Engineer: A phenylalanine sits on a helix of our target, a DUF3175 domain-containing protein from Sphingomonas, and a 94-residue minibinder lies against it.

Target sequence: MAAAHKWSLDVTEHSDALDLEKDVFTRDDPRAIALSLKRSAEHSHRRKGTPFQSAMSMLTFYINRAGEDLPAKQKKVLEKAKEELRAAFGR

Starting binder: SPFKKVKKIYKKAKEEGEDEDVIKVLYAILVLDPLLPESIQKKILSASNSFLSSEEKDEDTFDDFYVSVSASLLIFDELYNPDGSSDFQNLVSQ

In silico complex, binder last:
């Protein structure tokens, strides 16, 4: 509980590759999530990696980190957001 | 152990002249993996094997490999680099 809260806060506050828009991972539209992550990655001051690598790494990390605390419905939304993110980057 | 298997993969990849970006990711794994729980080491080994056994190594398959490793190692960065820097990304870009 405390560790999961700490990790979730750390992702949003310490994401030095991306300035994440507010509440991006709690939205209910996979495409909106994907486009938000794409914008954040493309406007980053470029830490490392390509914009796609950074955006997809953050999304995948959040899903893995939130794990058991993530409602099944939201997990499906976020997994679909992966597909929308690939489409947005032409992958 | 999963780390010993990744170490073997790294040495073989260097001997066979794999692409430099692949070698950099594998090197970053060797530096960072020993500090991780075995469950994370297994995920990283699986991603490494999946990529290296792939019949087609292109931008998409490399990105899948990179993302799988990067996402697993971000937990490590939060534990050891609380100021937000990423040791993995730095190691890969060297």
């Amino acid at each position: 509980m405390a560790a999961a809260h700490k990790w979730s806060l750390d992702v949003t506050e310490h994401s030095d590759a991306l300035d994440l828009e507010k509440d991006v991972f709690t939205r209910d539209d996979p495409r909106a999530i994907a486009l938000s992550l794409k914008r954040s990655a493309e406007h980053s001051h470029r830490r490392k990696g390509t914009p796609f690598q950074s955006a997809m790494s953050m999304l995948t990390f959040y899903i893995n980190r939130a794990g058991e605390d993530l409602p099944a419905k939201q997990k499906k939304v976020l997994e679909k957001a992966k597909e929308e993110l690939r489409a947005a980057f032409g992958r | 152990s999963p780390f010993k298997k990744v170490k073997k993969i790294y040495k073989k990849a260097k001997e066979e002249g794999e692409d430099e970006d692949v070698i950099k990711v594998l090197y970053a794994i060797l530096v960072l993996d020993p500090l991780l729980p075995e469950s994370i080491q297994k995920k990283i080994l699986s991603a490494s094997n999946s990529f290296l056994s792939s019949e087609e190594k292109d931008e998409d398959t490399f990105d899948d490999f990179y993302v799988s490793v990067s996402a697993s190692l971000l937990i490590f960065d939060e534990l050891y680099n609380p100021d937000g820097s990423s040791d993995f990304q730095n190691l890969v870009s060297q």

How do they meet?

Analyst: Every structure and binding effect here is computed, not measured. That residue is the target's Phe61, covered by Ala71, Leu74 and Ile75 of the binder's fourth helix. Earlier in that helix, Val67 rests on target Met56 and Thr60, and acidic side chains pair with target Arg86 and Arg91.

Engineer: The first round is Y66E+S85Y. Binder Tyr66 packs against target Gln53, while loop residue Ser85 has no steady contact. Is affinity predicted to rise or fall?

Analyst: It is predicted to fall sharply, and no reliable binding pose emerges. Replacing a broad ring with a charged side chain may remove useful packing, though the loop substitution could also contribute.

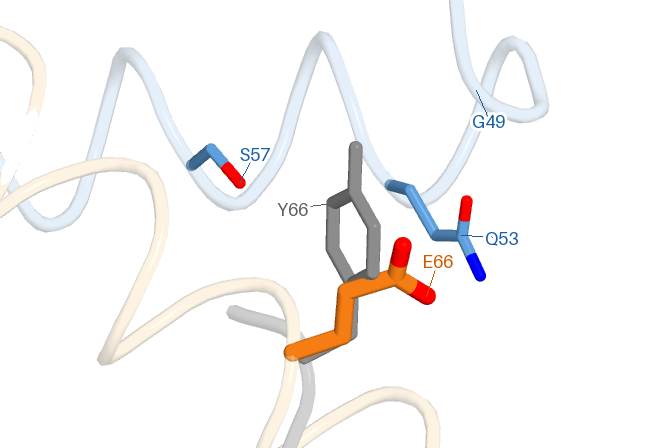
Y66E on the earlier pose near target Gly49, Gln53 and Ser57, with the old side chain gray, the new one orange and target residues blue. Dashes in these pictures mark polar contacts in a single prediction; the description keeps to bonds found in a majority of the models.

Engineer: Does E59W+Q89E improve predicted binding? Binder Glu59 forms a salt bridge with target Arg91, and Gln89, in the fifth helix, holds no lasting contact.

Analyst: No, the prediction is a large regression, with the binder's placement uncertain. Tryptophan cannot supply the negative charge that paired with the arginine, which is one plausible cause.

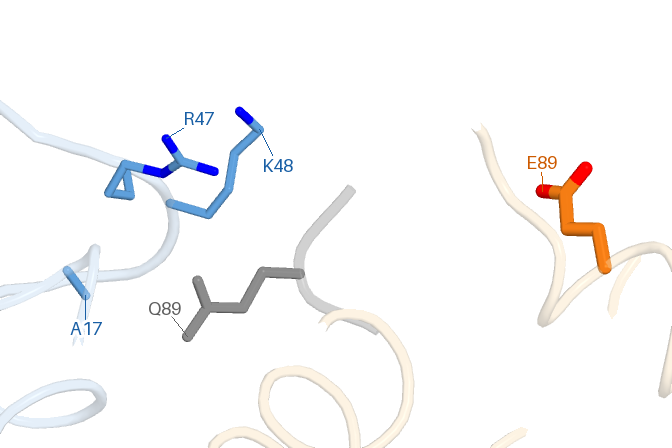
Q89E on the earlier pose, near target Ala17, Arg47 and Lys48.

Engineer: Y66F+I75Q changes the binder residues lying on target Gln53 and Phe61. Is it predicted to bind more tightly than the working design?

Analyst: No, it is modelled to bind less tightly. Both new residues keep those partners, but the pose shifts. Polar glutamine may cover an aromatic ring less well than isoleucine, or the tyrosine's hydroxyl may matter.

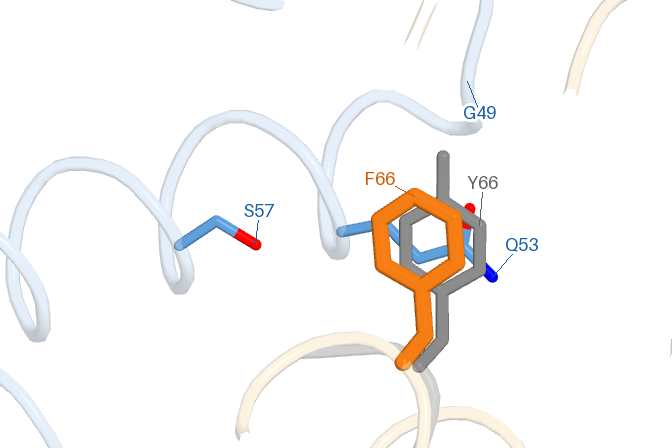
Y66F beside target Gly49, Gln53 and Ser57.

Engineer: Binder Asp60 only grazes target Arg91, and Gln89 has no regular partner. Should we expect improvement from D60W+Q89D?

Analyst: No, expect a steep decline, with no dependable pose. Such sparse contacts explain little, although a bulky ring in place of an acid may suit the arginine's surroundings poorly.

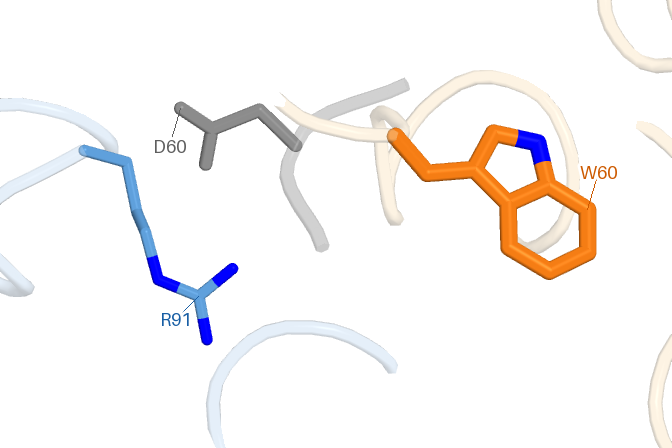
D60W on the earlier pose, near target Arg91.

Engineer: Would Y66N+P82L be a stronger or weaker candidate? It replaces the binder's ring on target Gln53 and a loop proline that makes no steady contact.

Analyst: Far weaker, the predictions suggest, and the complex is poorly defined. Asparagine offers much less packing surface than tyrosine, and losing the proline might also loosen the loop.

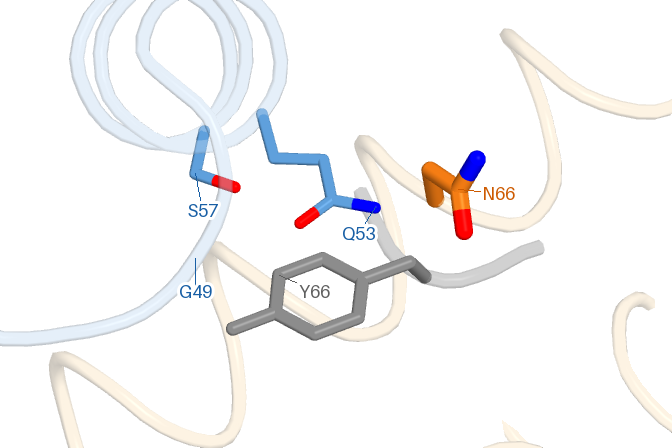
Y66N on the earlier pose, near target Gly49, Gln53 and Ser57.

Engineer: Assess D63L+P82Y. Binder Asp63 touches target Phe52, hydrogen-bonds to Gln53 and pairs with Arg91, while Pro82 has no settled partner.

Analyst: A large loss of affinity is predicted, without a trustworthy pose. Leucine could pack against a phenylalanine, but it can make neither polar interaction. That seems the likelier cost, though the proline changes too.

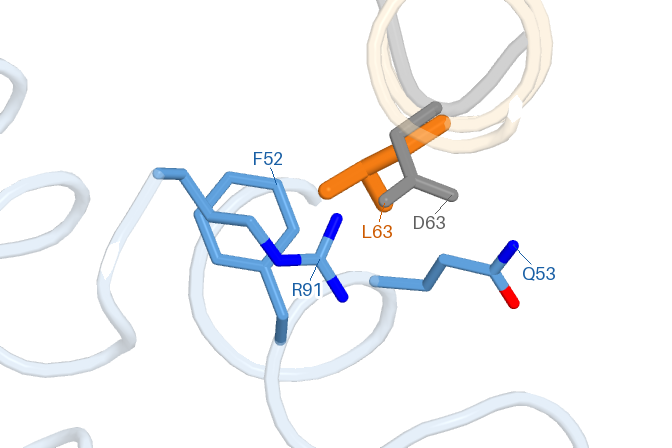
D63L on the earlier pose, near target Phe52, Gln53 and Arg91.

Engineer: Is L32I+G84P an improvement? Neither binder Leu32, in the second helix, nor Gly84, in a loop, steadily touches the target.

Analyst: Yes, a predicted improvement, and it becomes the working design. The new residues make no steady contact either, but the pose shifts: binder Asp77 gains a hydrogen bond to target Ser15, and binder Leu91 settles against target Met58. The effect appears indirect, perhaps from proline stiffening the loop or isoleucine adjusting the helix packing.

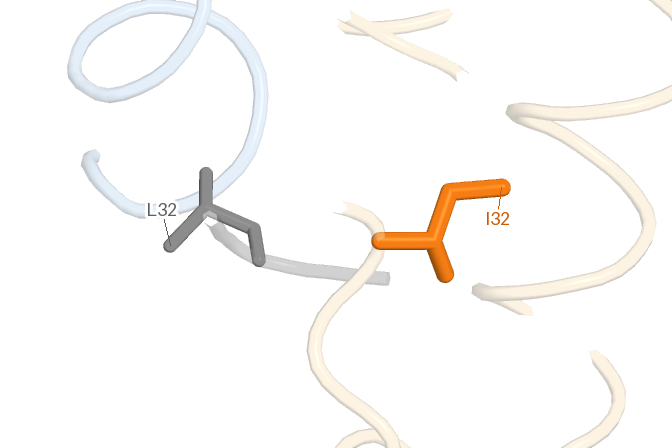
L32I with the old binder laid onto the new pose and no target residue close enough to draw.

Engineer: S68Q+L73A falls in the binder's fourth helix. Ser68 has no steady contact, and Leu73 packs on target Thr12. Is the computed binding tighter?

Analyst: Yes, it is predicted to be tighter, so both substitutions carry forward. Gln68 just brushes target Thr60 and Asn64, and Ala73 gives up the threonine. In the shifted pose, binder Tyr66 loses its contacts with target Asp16 and Gly49, while binder Gln89 rests against target Lys48 and hydrogen-bonds to the Gly49 backbone. Trimming the leucine may permit this seating, but neither substitution is tested alone.

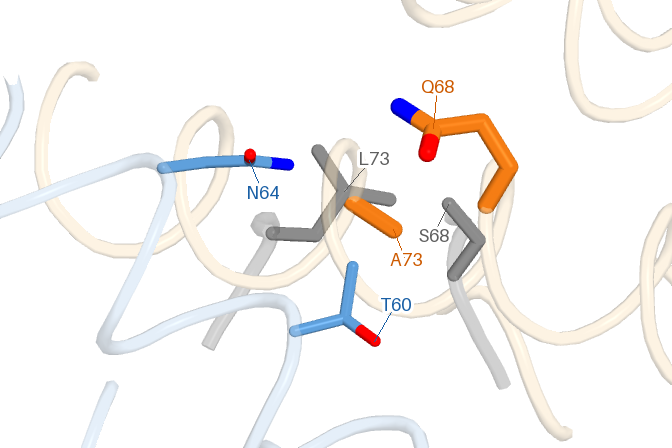
L73A and S68Q near target Thr60 and Asn64, with the old binder laid onto the new pose.

Engineer: If we introduce Y27M+L74M, should the binder improve? Its Tyr27, in the second helix, has no steady target contact, and Leu74 lies on target Met58 and Phe61.

Analyst: No, expect a large decline. Met74 keeps both partners and adds target Asp16 and Ser57. The pose moves and brings new packing elsewhere, but binder Gln89 loses target Lys48 and Gly49, and binder Glu78 stops packing on target Arg65. The added contacts apparently fail to make up for those lost.

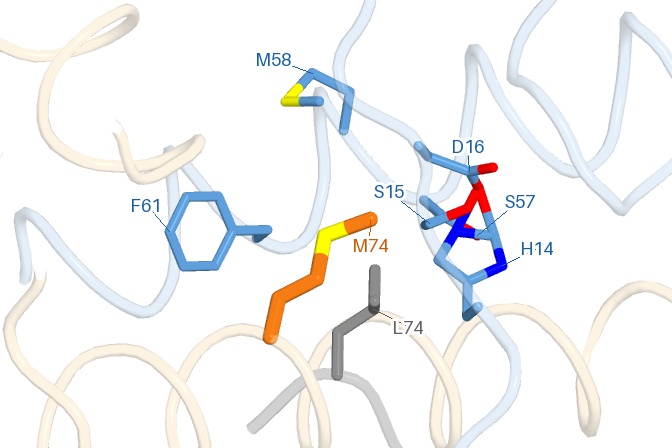
L74M among target Asp16, Ser57, Met58 and Phe61.

Engineer: Would Y27M+V31I be stronger or weaker? Both positions are in the binder's second helix, without steady target contacts.

Analyst: Much weaker, by prediction. Neither new residue engages the target, yet the pose changes. Binder Phe76 meets target Ser8, binder Phe88 meets target Phe61 and Arg65, and Gln89 again loses its hold. Y27M is common to this round and the previous one, so the tyrosine may support the binder's shape.

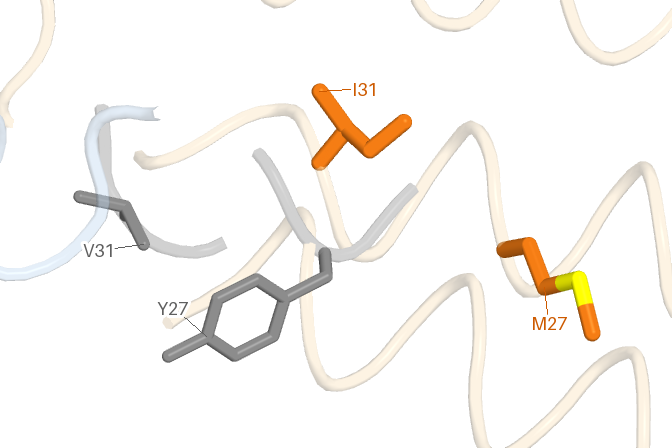
V31I and Y27M with the old binder laid onto the new pose and no target residue close enough to draw.

Engineer: Is K7L+L74M expected to gain or lose affinity? Binder Lys7, in the first helix, has no regular target partner, and Leu74 covers target Met58 and Phe61.

Analyst: It is predicted to lose a great deal. Met74 packs on target Ser57, Met58 and Phe61, but the binder shifts and its Gln89 lets go of target Lys48 and Gly49. That loss may matter, though the contacts don't reveal which substitution causes it.

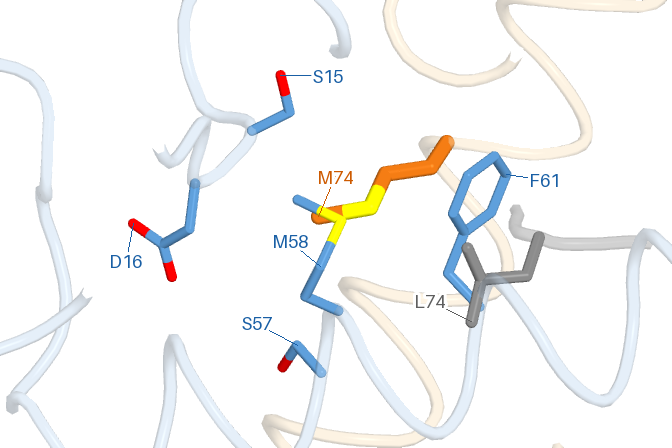
L74M near target Ser57, Met58 and Phe61, with the old binder laid onto the new pose.

Engineer: Does K43L+A71W improve modelled binding? Binder Lys43, in the third helix, lightly touches target Asn64, and Ala71 sits against target Thr60 and Phe61.

Analyst: No, it is a severe predicted regression, with no convincing pose. Alanine lets helices approach closely, and tryptophan probably cannot fit that space. The lysine substitution may add to the cost.

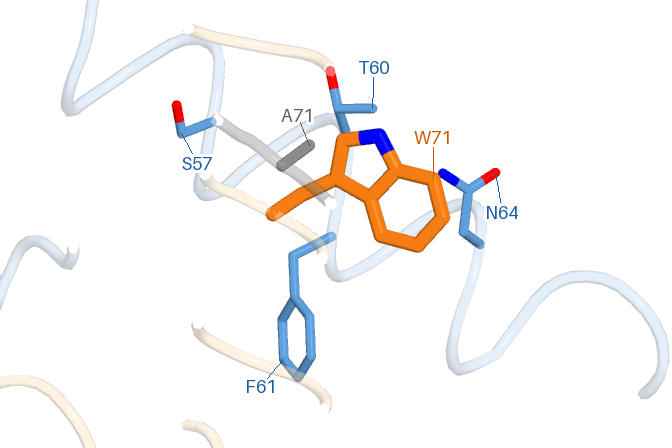
A71W beside target Ser57, Thr60, Phe61 and Asn64.

Engineer: Is Y66H+E78Q predicted to bind more tightly? Binder Tyr66 lies on target Gln53, while Glu78 packs against target Trp7 and Arg65 and forms a salt bridge with the latter.

Analyst: No, much less tightly in the model, and the pose is unresolved. Glutamine keeps glutamate's shape without its charge, and histidine is smaller and more polar than tyrosine. Either could hurt.

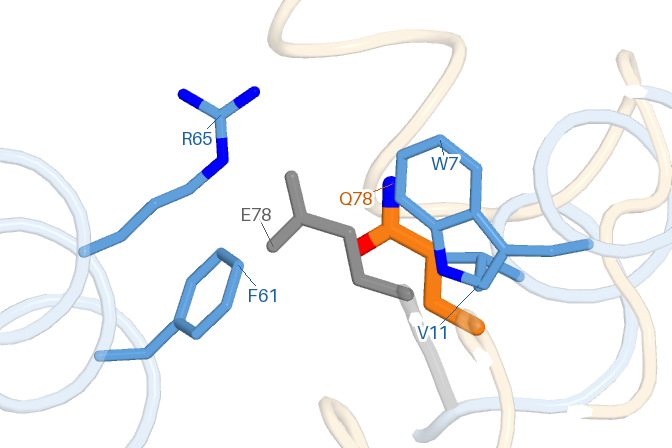
E78Q on the earlier pose, near target Trp7, Val11, Phe61 and Arg65.

Engineer: Should we expect improvement from L74M+N81G? Binder Leu74 rests on target Met58 and Phe61, and loop residue Asn81 has no steady contact.

Analyst: Yes, improvement is expected, and this becomes the working design. Met74 adds target Ser57 to those partners, while Gly81 makes no steady contact. Flexible methionine may fit this patch well, but it also appears in two much poorer variants, so its company seems to matter. Glycine might ease the turn after the helix.

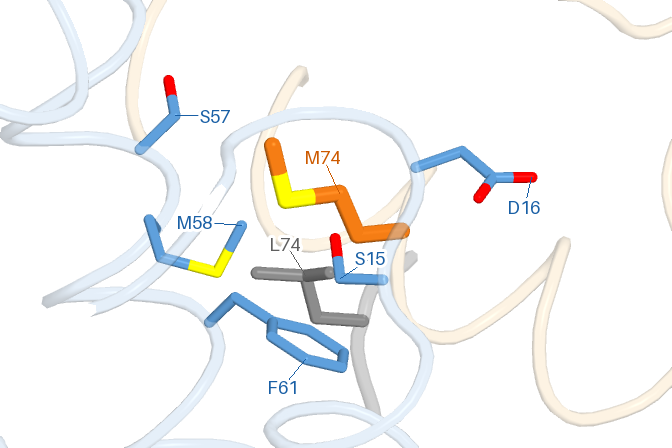
L74M beside target Ser57, Met58 and Phe61.

Engineer: Would S70R+E78V be stronger or weaker? Binder Ser70 hydrogen-bonds to target Ser57. Glu78 now packs on target Trp7, Val11 and Arg65, keeping its salt bridge.

Analyst: Far weaker, the model suggests. Arg70 pairs with target Asp16, hydrogen-bonds to the Lys48 backbone and packs on Ser57. Val78 touches target Phe61 and Arg65 but cannot form a salt bridge. As the pose shifts, binder Gln89 leaves target Lys48 and binder Asp87 approaches the like-charged target Asp19. These costs seem to outweigh the new pairing.

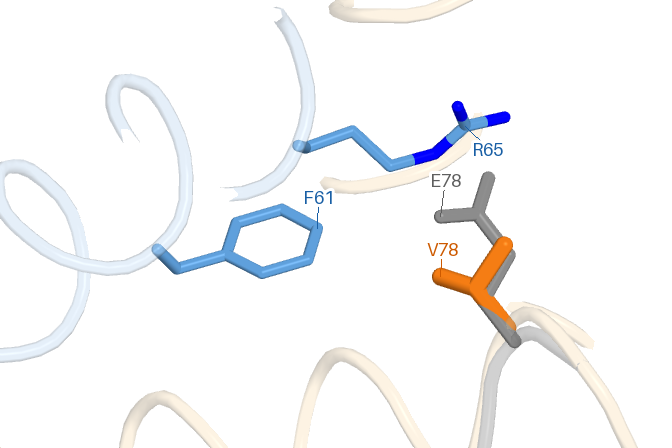
E78V near target Phe61 and Arg65, with the old binder laid onto the new pose.

Engineer: Assess the predicted affinity of L79F+Q89K. Binder Leu79 packs on target Trp7, and Gln89 on target Lys48.

Analyst: A large loss is predicted. The pose shifts, and Phe79 has no steady contact. Lys89 stays against target Lys48 and gains a salt bridge to Asp16. Losing the tryptophan contact may be costly, as may placing one lysine beside another.

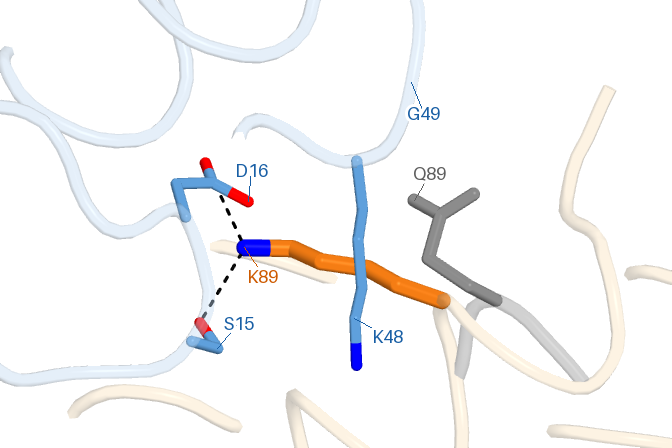
Q89K near target Ser15, Asp16, Lys48 and Gly49.

Engineer: Is E59Q+I75V an improvement? Binder Glu59 pairs with target Arg91, and Ile75 lies against target Phe61 and Asn64.

Analyst: No, a regression is predicted. In a shifted pose, Gln59 only skims target Gln53 and Arg91, and Val75 keeps Phe61 but loses Asn64. Both the missing charge and the shorter side chain plausibly contribute.

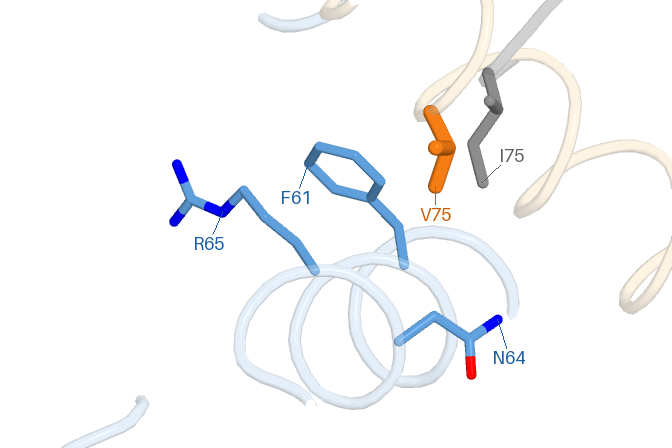
I75V beside target Phe61, Asn64 and Arg65.

Engineer: Which design is best overall?

Analyst: The one carrying L32I+S68Q+L73A+L74M+N81G+G84P. It is predicted to bind far better than the starting design, with a confidently modelled interface.

Final binder: SPFKKVKKIYKKAKEEGEDEDVIKVLYAILVIDPLLPESIQKKILSASNSFLSSEEKDEDTFDDFYVQVSASAMIFDELYGPDPSSDFQNLVSQ

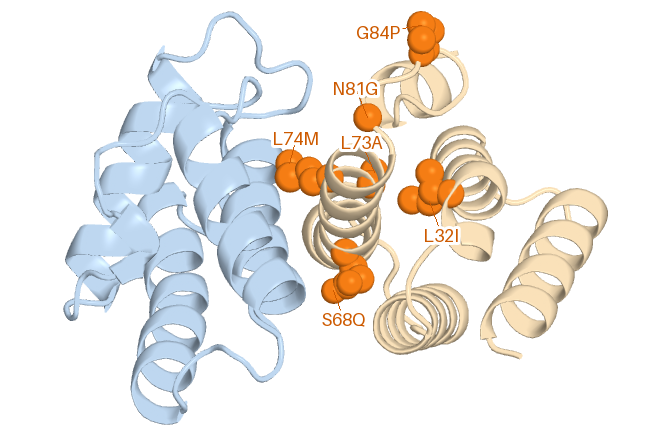
The final complex, with the target pale blue, the binder pale orange and side chains that differ from the start as orange spheres.

Engineer: What does this target want from a binder?

Analyst: The predictions favor a helix with a nonpolar middle and acidic ends. Binder Val67 covers target Met56 and Thr60, while a small Ala71, with Met74 and Ile75, surrounds target Phe61. At one end, binder Glu59, Asp60 and Asp63 pair with target Arg91, and Asp64 with Arg86. At the other, binder Glu78 pairs with target Arg65, and Leu79 meets Trp7. They also favor the binder's Tyr66 ring on target Gln53, its compact Ser70 bonded to Ser57, and its neutral Gln89 against Lys48.

Because substitutions come in pairs, these preferences are inferences. The predictions argue against removing the interface acids, adding bulk at binder position 71, putting smaller polar residues at 66, and shortening or adding polarity at 75. They also caution against assuming that positions away from the interface are free to change, since those can alter how the whole binder sits.